Q: How can a small protein grip a surface where greasy side chains lie among long, charged ones, covering the former without leaving the latter short of partners? The target here is a DUF5615 family PIN-like protein from a Nitrospirota bacterium.

Target: MRFLVDENLPFSLTQLLREFNHDVFDVADSSLRGSPDERLWKLSARESRVIITKDLDFPFPHISPYPPGLILIRVPDFFTGEQITRLFSKALKTMNLEDLKGQIIVVSPGQIRFRPLQSK

Starting minibinder: QPFDVREEPGPHGSTIIYIDPPNADYLEDLGPEELAELAEFLARYDAEYDRFYAEVAEILAAQ

Predicted complex (target, then binder):
């Protein structure tokens, strides 16, 4: 599966996804570091990448076409990168990756929440 | 399954999966202050999230 990992997430999360043979665009390790979130939204839609972010400003429902999916990681500020990566690893073991398509998925301590990104 | 998983319907066509207790290893060694911060975070989080989904649902319905 193809992902875009936002710059506020730990590199260990990118490494985890690559160990599972996913194609990951890591914003922090790219020329797009510091880009506005709307630019990342458009890029992810163009390249068919599921966005992974901590930023509540996603999604942008008025900007079409949409990315294939969005994963929002919601944790308290005291969480370390290691704790975020462990949380995400557990979530990946719980969900079927095919269920990411067309979904907004919120990963938080103790729960995963799914909602269609589009009405259809 | 390696985890106790409970699914419930959520607001605006969402599905919520509760994961008990497999997330304990990332919560290990949290003190009372950090556990209180986590509880406050989760309480605020649901309200913000529901507002966000309501906005997305309205936009999609108008198309």
């Amino acid at each position: 599966m193809r992902f875009l990992v936002d710059e506020n997430l730990p590199f260990s999360l990118t490494q985890l996804l690559r160990e599972f043979n996913h194609d990951v665009f890591d914003v922090a390790d790219s020329s797009l570091r510091g880009s506005p979130d709307e630019r990342l939204w458009k890029l992810s839609a163009r390249e068919s990448r599921v966005i992974i972010t901590k930023d509540l400003d996603f999604p942008f429902p008025h900007i079409s076409p949409y990315p294939p999916g969005l994963i929002l990681i919601r944790v308290p500020d005291f969480f370390t990168g290691e704790q975020i990566t462990r949380l995400f690893s557990k979530a990946l073991k719980t969900m079927n990756l095919e269920d990411l398509k067309g979904q907004i998925i919120v990963v938080s301590p103790g729960q995963i929440r799914f909602r269609p990104l589009q009405s259809k | 399954q390696p985890f106790d998983v409970r699914e419930e319907p959520g607001p605006h066509g969402s599905t919520i999966i509760y994961i008990d207790p497999p997330n304990a290893d990332y919560l290990e060694d949290l003190g009372p202050e950090e556990l209180a911060e986590l509880a406050e975070f989760l309480a605020r989080y649901d309200a913000e999230y529901d507002r966000f989904y309501a906005e997305v649902a309205e936009i999609l319905a108008a198309q």

A: It needs shape and chemistry to match together, and the starting design has no reliably predicted placement. Every structure and outcome here is a model's prediction, not a laboratory measurement. Each mutant is compared with the incumbent, the best design so far.

Q: What does Asp46→Glu do in the binder's helix?

A: Predicted binding is unchanged. The acid reaches farther, but neither version docks convincingly, so there are no dependable contacts to compare.

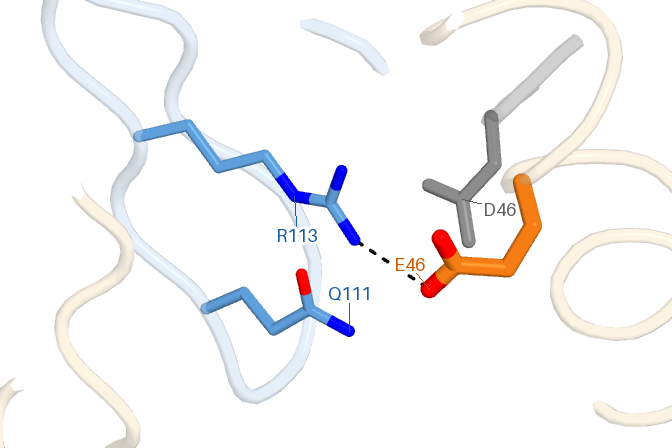
Asp46→Glu with target Gln111 and Arg113; in close-ups the old side chain is gray, the new one orange and the target blue. Dashes in these pictures mark polar contacts in a single prediction; the text counts only contacts that most of the models share.

Q: And His12→Asp, in a loop?

A: The predicted effect is neutral. A negative charge replaces the ring, and the binder's placement remains uncertain.

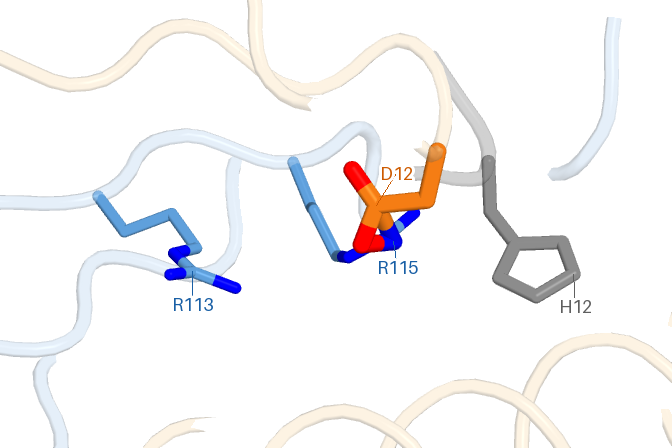
His12→Asp with target Arg113 and Arg115.

Q: What about Phe52→Trp in the helix?

A: Predicted binding stays about the same. Where phenylalanine has no settled position, tryptophan lies against target Pro59, Leu72 and Ile104 and hydrogen-bonds to the Leu56 backbone. These contacts bring no clear advantage, so Phe52 stays.

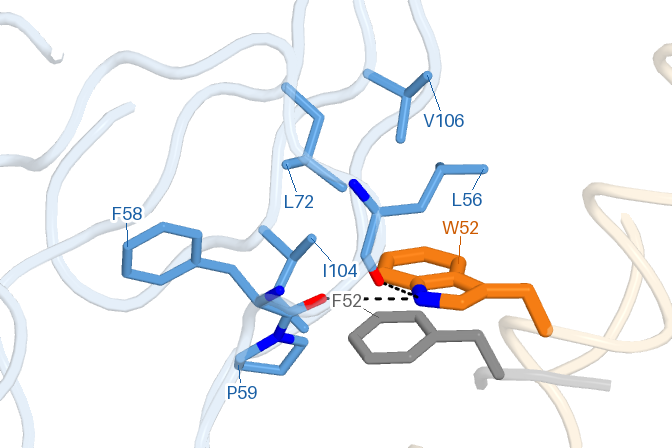
Phe52→Trp with target Leu56, Pro59, Leu72 and Ile104.

Q: Asp25→Glu, in a loop?

A: Predicted binding is again unchanged. The charge is the same, and the extra carbon leaves the docking unresolved.

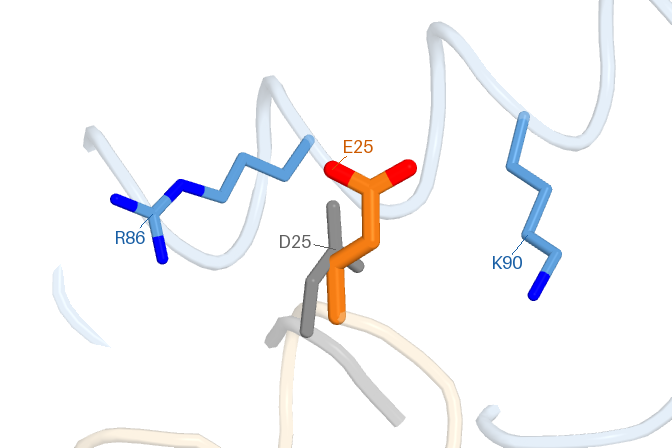
Asp25→Glu with target Arg86 and Lys90.

Q: How does the helix mutation Tyr53→Phe fare?

A: It is predicted to strengthen binding. The previously unplaced binder now settles with Phe53 against target Ile104, Val106 and Arg115. Removing the hydroxyl probably spares the cost of burying a polar group on this greasy strand surface. This mutant becomes the incumbent.

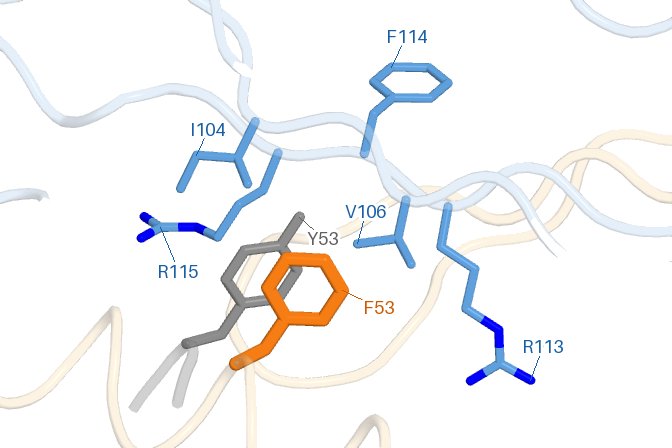
Tyr53→Phe with target Ile104, Val106 and Arg115.

Q: Next is Asp29→Glu, in a loop.

A: Predicted binding is essentially unchanged. Aspartate has no consistent partner, whereas glutamate hydrogen-bonds to target Gln83 and forms a salt bridge with Arg86. Such pairs may repay little more than the cost of displacing water. Asp29 stays.

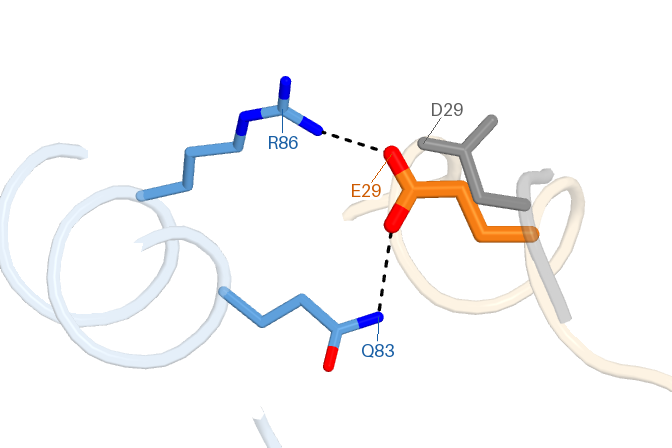
Asp29→Glu with target Gln83 and Arg86.

Q: What does Ser14→Thr do in the binder's second strand?

A: The predicted effect is strongly positive. Serine only grazes target Phe114 and Arg115, while threonine rests against both. Its extra methyl plausibly fills a gap, and its branched shape suits a strand. Thr14 is carried forward, although binder Val56 loses contact with target Ile104 and Arg115.

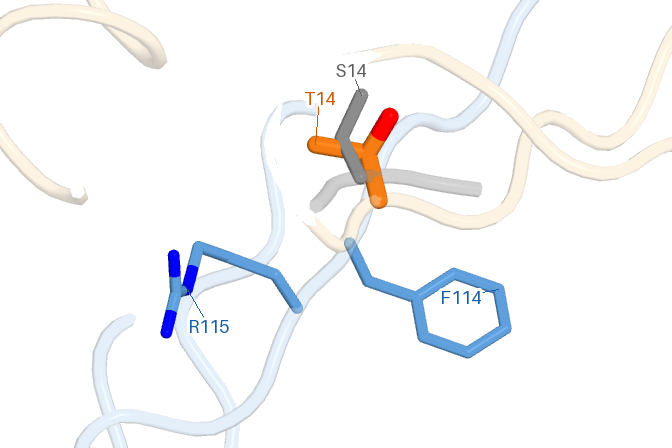
Ser14→Thr with target Phe114 and Arg115.

Q: And Phe53→His?

A: Predicted binding is much weaker. Phenylalanine's contacts with target Ile104, Val106, Arg113 and Arg115 give way to uncertain docking. Histidine, like tyrosine, puts polar atoms here, which suggests this patch prefers a purely hydrocarbon ring. Phe53 stays.

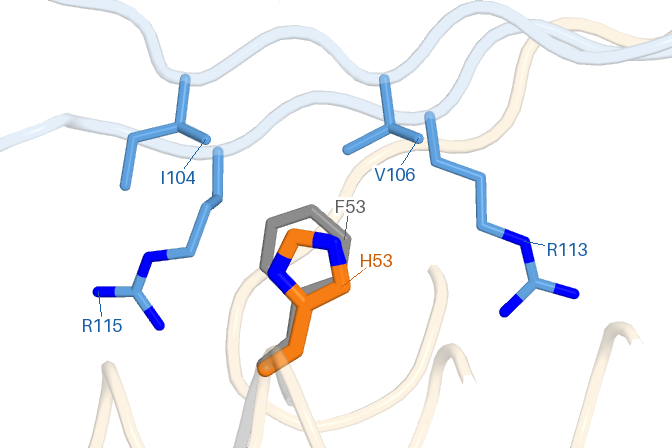
Phe53→His with target Ile104, Val106, Arg113 and Arg115.

Q: What about Glu55→Arg in the helix?

A: This mutant is predicted to bind far more weakly and is dropped. Glutamate has no lasting target contact, while arginine hydrogen-bonds to the backbone of target Leu56 and Phe58. Binder Ile59 loses target His62, but other packing appears, so the contacts do not explain so large a decline.

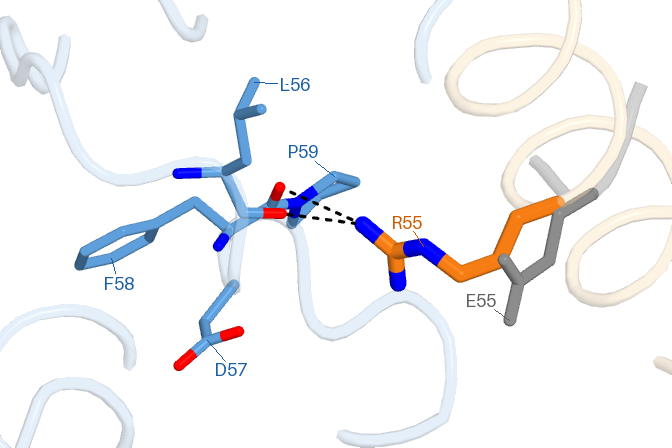
Glu55→Arg with target Leu56 and Phe58.

Q: What happens with Ile17→Thr in the second strand together with Leu42→Arg in the helix?

A: The predicted effect is negative. Thr17 keeps the backbone hydrogen bond to target Ile112 but loses isoleucine's packing against Thr94 and Phe114. Arg42 hydrogen-bonds to the backbone of target Pro109, which leucine only brushes. Lost nonpolar contact is a plausible cause, though the mutations cannot be judged separately. Neither is kept.

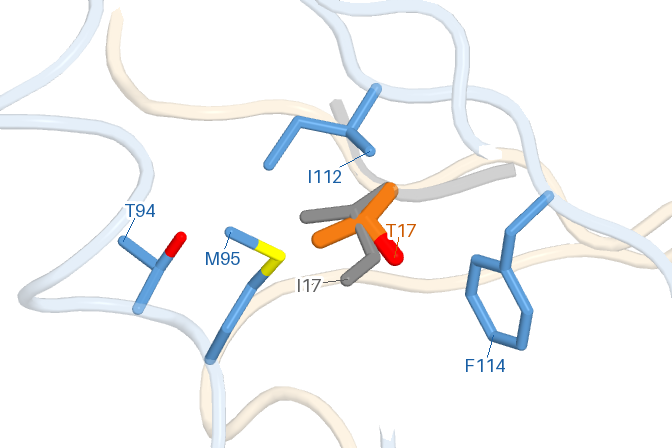
Ile17→Thr with target Thr94, Ile112 and Phe114.

Q: Asn23→Tyr, in a loop?

A: Predicted binding is improved. Asparagine scarcely reaches target Lys90, whereas tyrosine lies against Pro109 and Gly110. A flat ring suits the exposed surface of a proline-glycine turn, which may explain the gain. Tyr23 joins the incumbent.

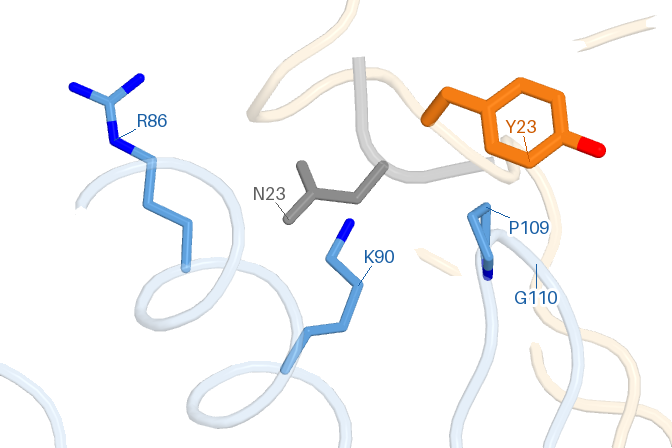
Asn23→Tyr with target Lys90, Pro109 and Gly110.

Q: And Gln63→Val, at the binder's C-terminus?

A: It is predicted to weaken binding. Glutamine hydrogen-bonds to target Tyr66 and the Pro61 backbone. Valine's short, nonpolar side chain can do neither and finds no regular partner, probably loosening this end. Gln63 stays.

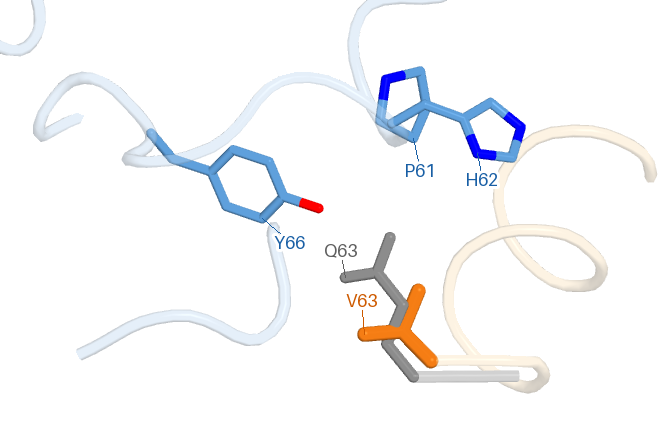
Gln63→Val with target Pro61 and Tyr66.

Q: How about Ile17→Val with Ile59→Leu, late in the helix?

A: Predicted binding is reduced, and both are dropped. Leu59 touches target Pro61 and His62 just as isoleucine does. Val17, like threonine earlier, keeps the backbone bond to target Ile112 but loses Thr94 and Phe114. That suggests isoleucine's length matters, although neither replacement appears on its own.

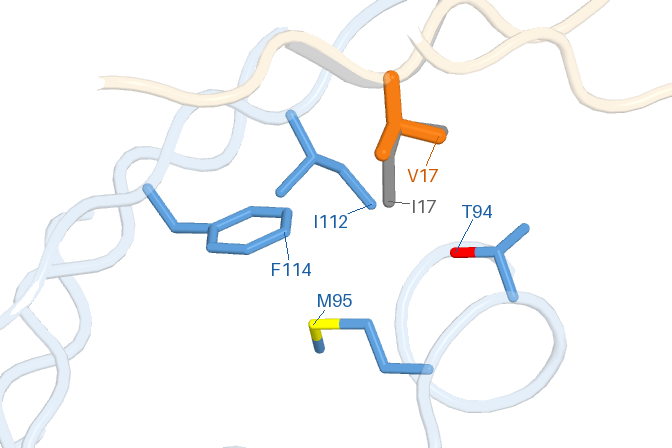
Ile17→Val with target Thr94, Ile112 and Phe114.

Q: What does Leu60→Glu do near the helix's end?

A: Predicted binding is weaker. Leucine nestles against target Tyr66, Leu117 and Gln118. Glutamate trades these for a salt bridge with Arg115 and hydrogen bonds to Ser119. Polar links near the chain end apparently do not replace the nonpolar cover, and Leu60 stays.

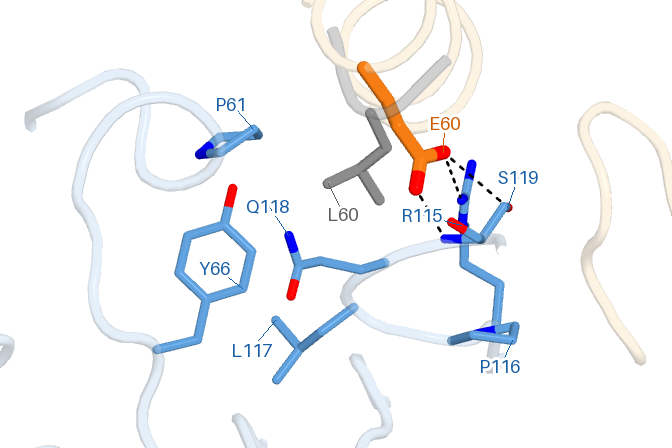
Leu60→Glu with target Tyr66, Arg115, Leu117, Gln118 and Ser119.

Q: Val5→His, in the binder's first strand?

A: The predicted effect is negligible. Both side chains touch target Thr94, so this spot seems tolerant of shape and polarity. A salt bridge appears between binder Asp29 and target Arg86 without evident benefit. Val5 stays.

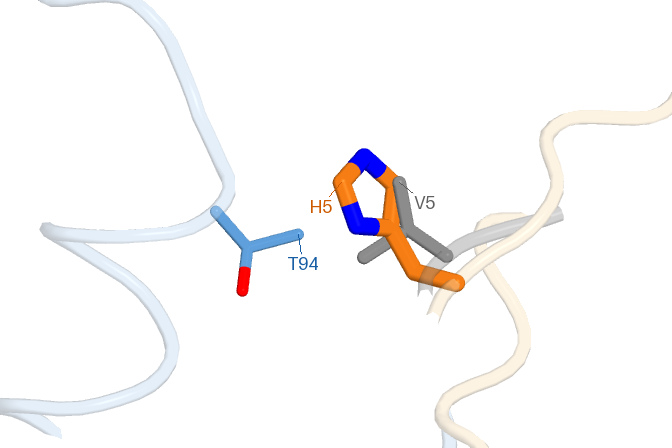
Val5→His with target Thr94.

Q: What about Tyr26→Phe in a loop, with Tyr45→Ala in the helix?

A: This mutant is predicted to bind more tightly, and both mutations are kept. Phe26 retains tyrosine's contacts with target Phe79, Gln83 and Leu87 but loses Pro109. Ala45 gives up packing on target Val106, Ser108, Gln111 and Arg113, plus a hydrogen bond to Ser108. Binder Tyr49 makes those same contacts in this mutant, so Tyr45 may be dispensable. Elsewhere, binder Thr14 gains target Arg113 and Ile16 gains Gln111, while Tyr23 loses Pro109. Shedding a hydroxyl or relieving crowding could help, but neither mutation can be credited alone.

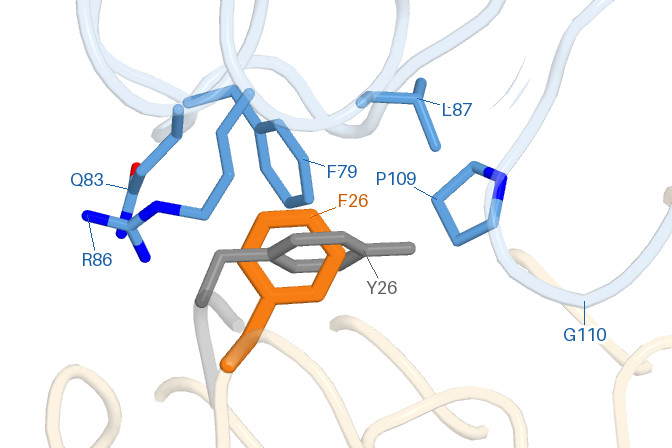
Tyr26→Phe with target Phe79, Gln83, Leu87 and Pro109.

Q: Which design comes out best overall?

A: That last mutant, carrying Ser14→Thr, Asn23→Tyr, Tyr26→Phe, Tyr45→Ala and Tyr53→Phe. Its predicted binding is far stronger than the starting design's, and its interface is modelled with confidence.

Final design: QPFDVREEPGPHGTTIIYIDPPYADFLEDLGPEELAELAEFLARADAEYDRFFAEVAEILAAQ

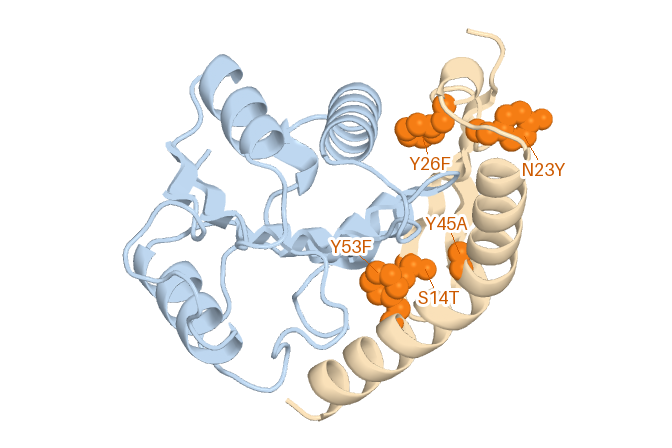
The final complex, with the target pale blue, the binder pale orange and side chains that differ from the start as orange spheres.

Q: So what does this target want from a binder?

A: The predictions favor a strand paired backbone to backbone with target Gly110, Ile112 and Phe114, with threonine at binder position 14 and probably isoleucine at 17 covering Phe114. They also favor a helix laying aromatic rings across the target's strands: Phe53 on Ile104 and Val106, accompanied by Phe52 and Tyr49.

Binder Phe26 covers target Phe79 and Leu87, and position 45 can be small in that setting. Tyrosine is favored over asparagine at 23, though its contacts fade in the final model. At the far end, the predictions prefer nonpolar Leu60 and hydrogen-bonding Gln63. Binder Asp29, Asp46, Glu48 and Asp50 pair with target arginines, but no mutant isolates a benefit from these bridges.

The predictions disfavor polar rings at 53, arginine at 55, glutamate at 60, valine at 63 and probably shorter side chains at 17. Here, added hydrogen bonds or salt bridges are no guarantee of stronger predicted binding, especially when they cost nonpolar packing.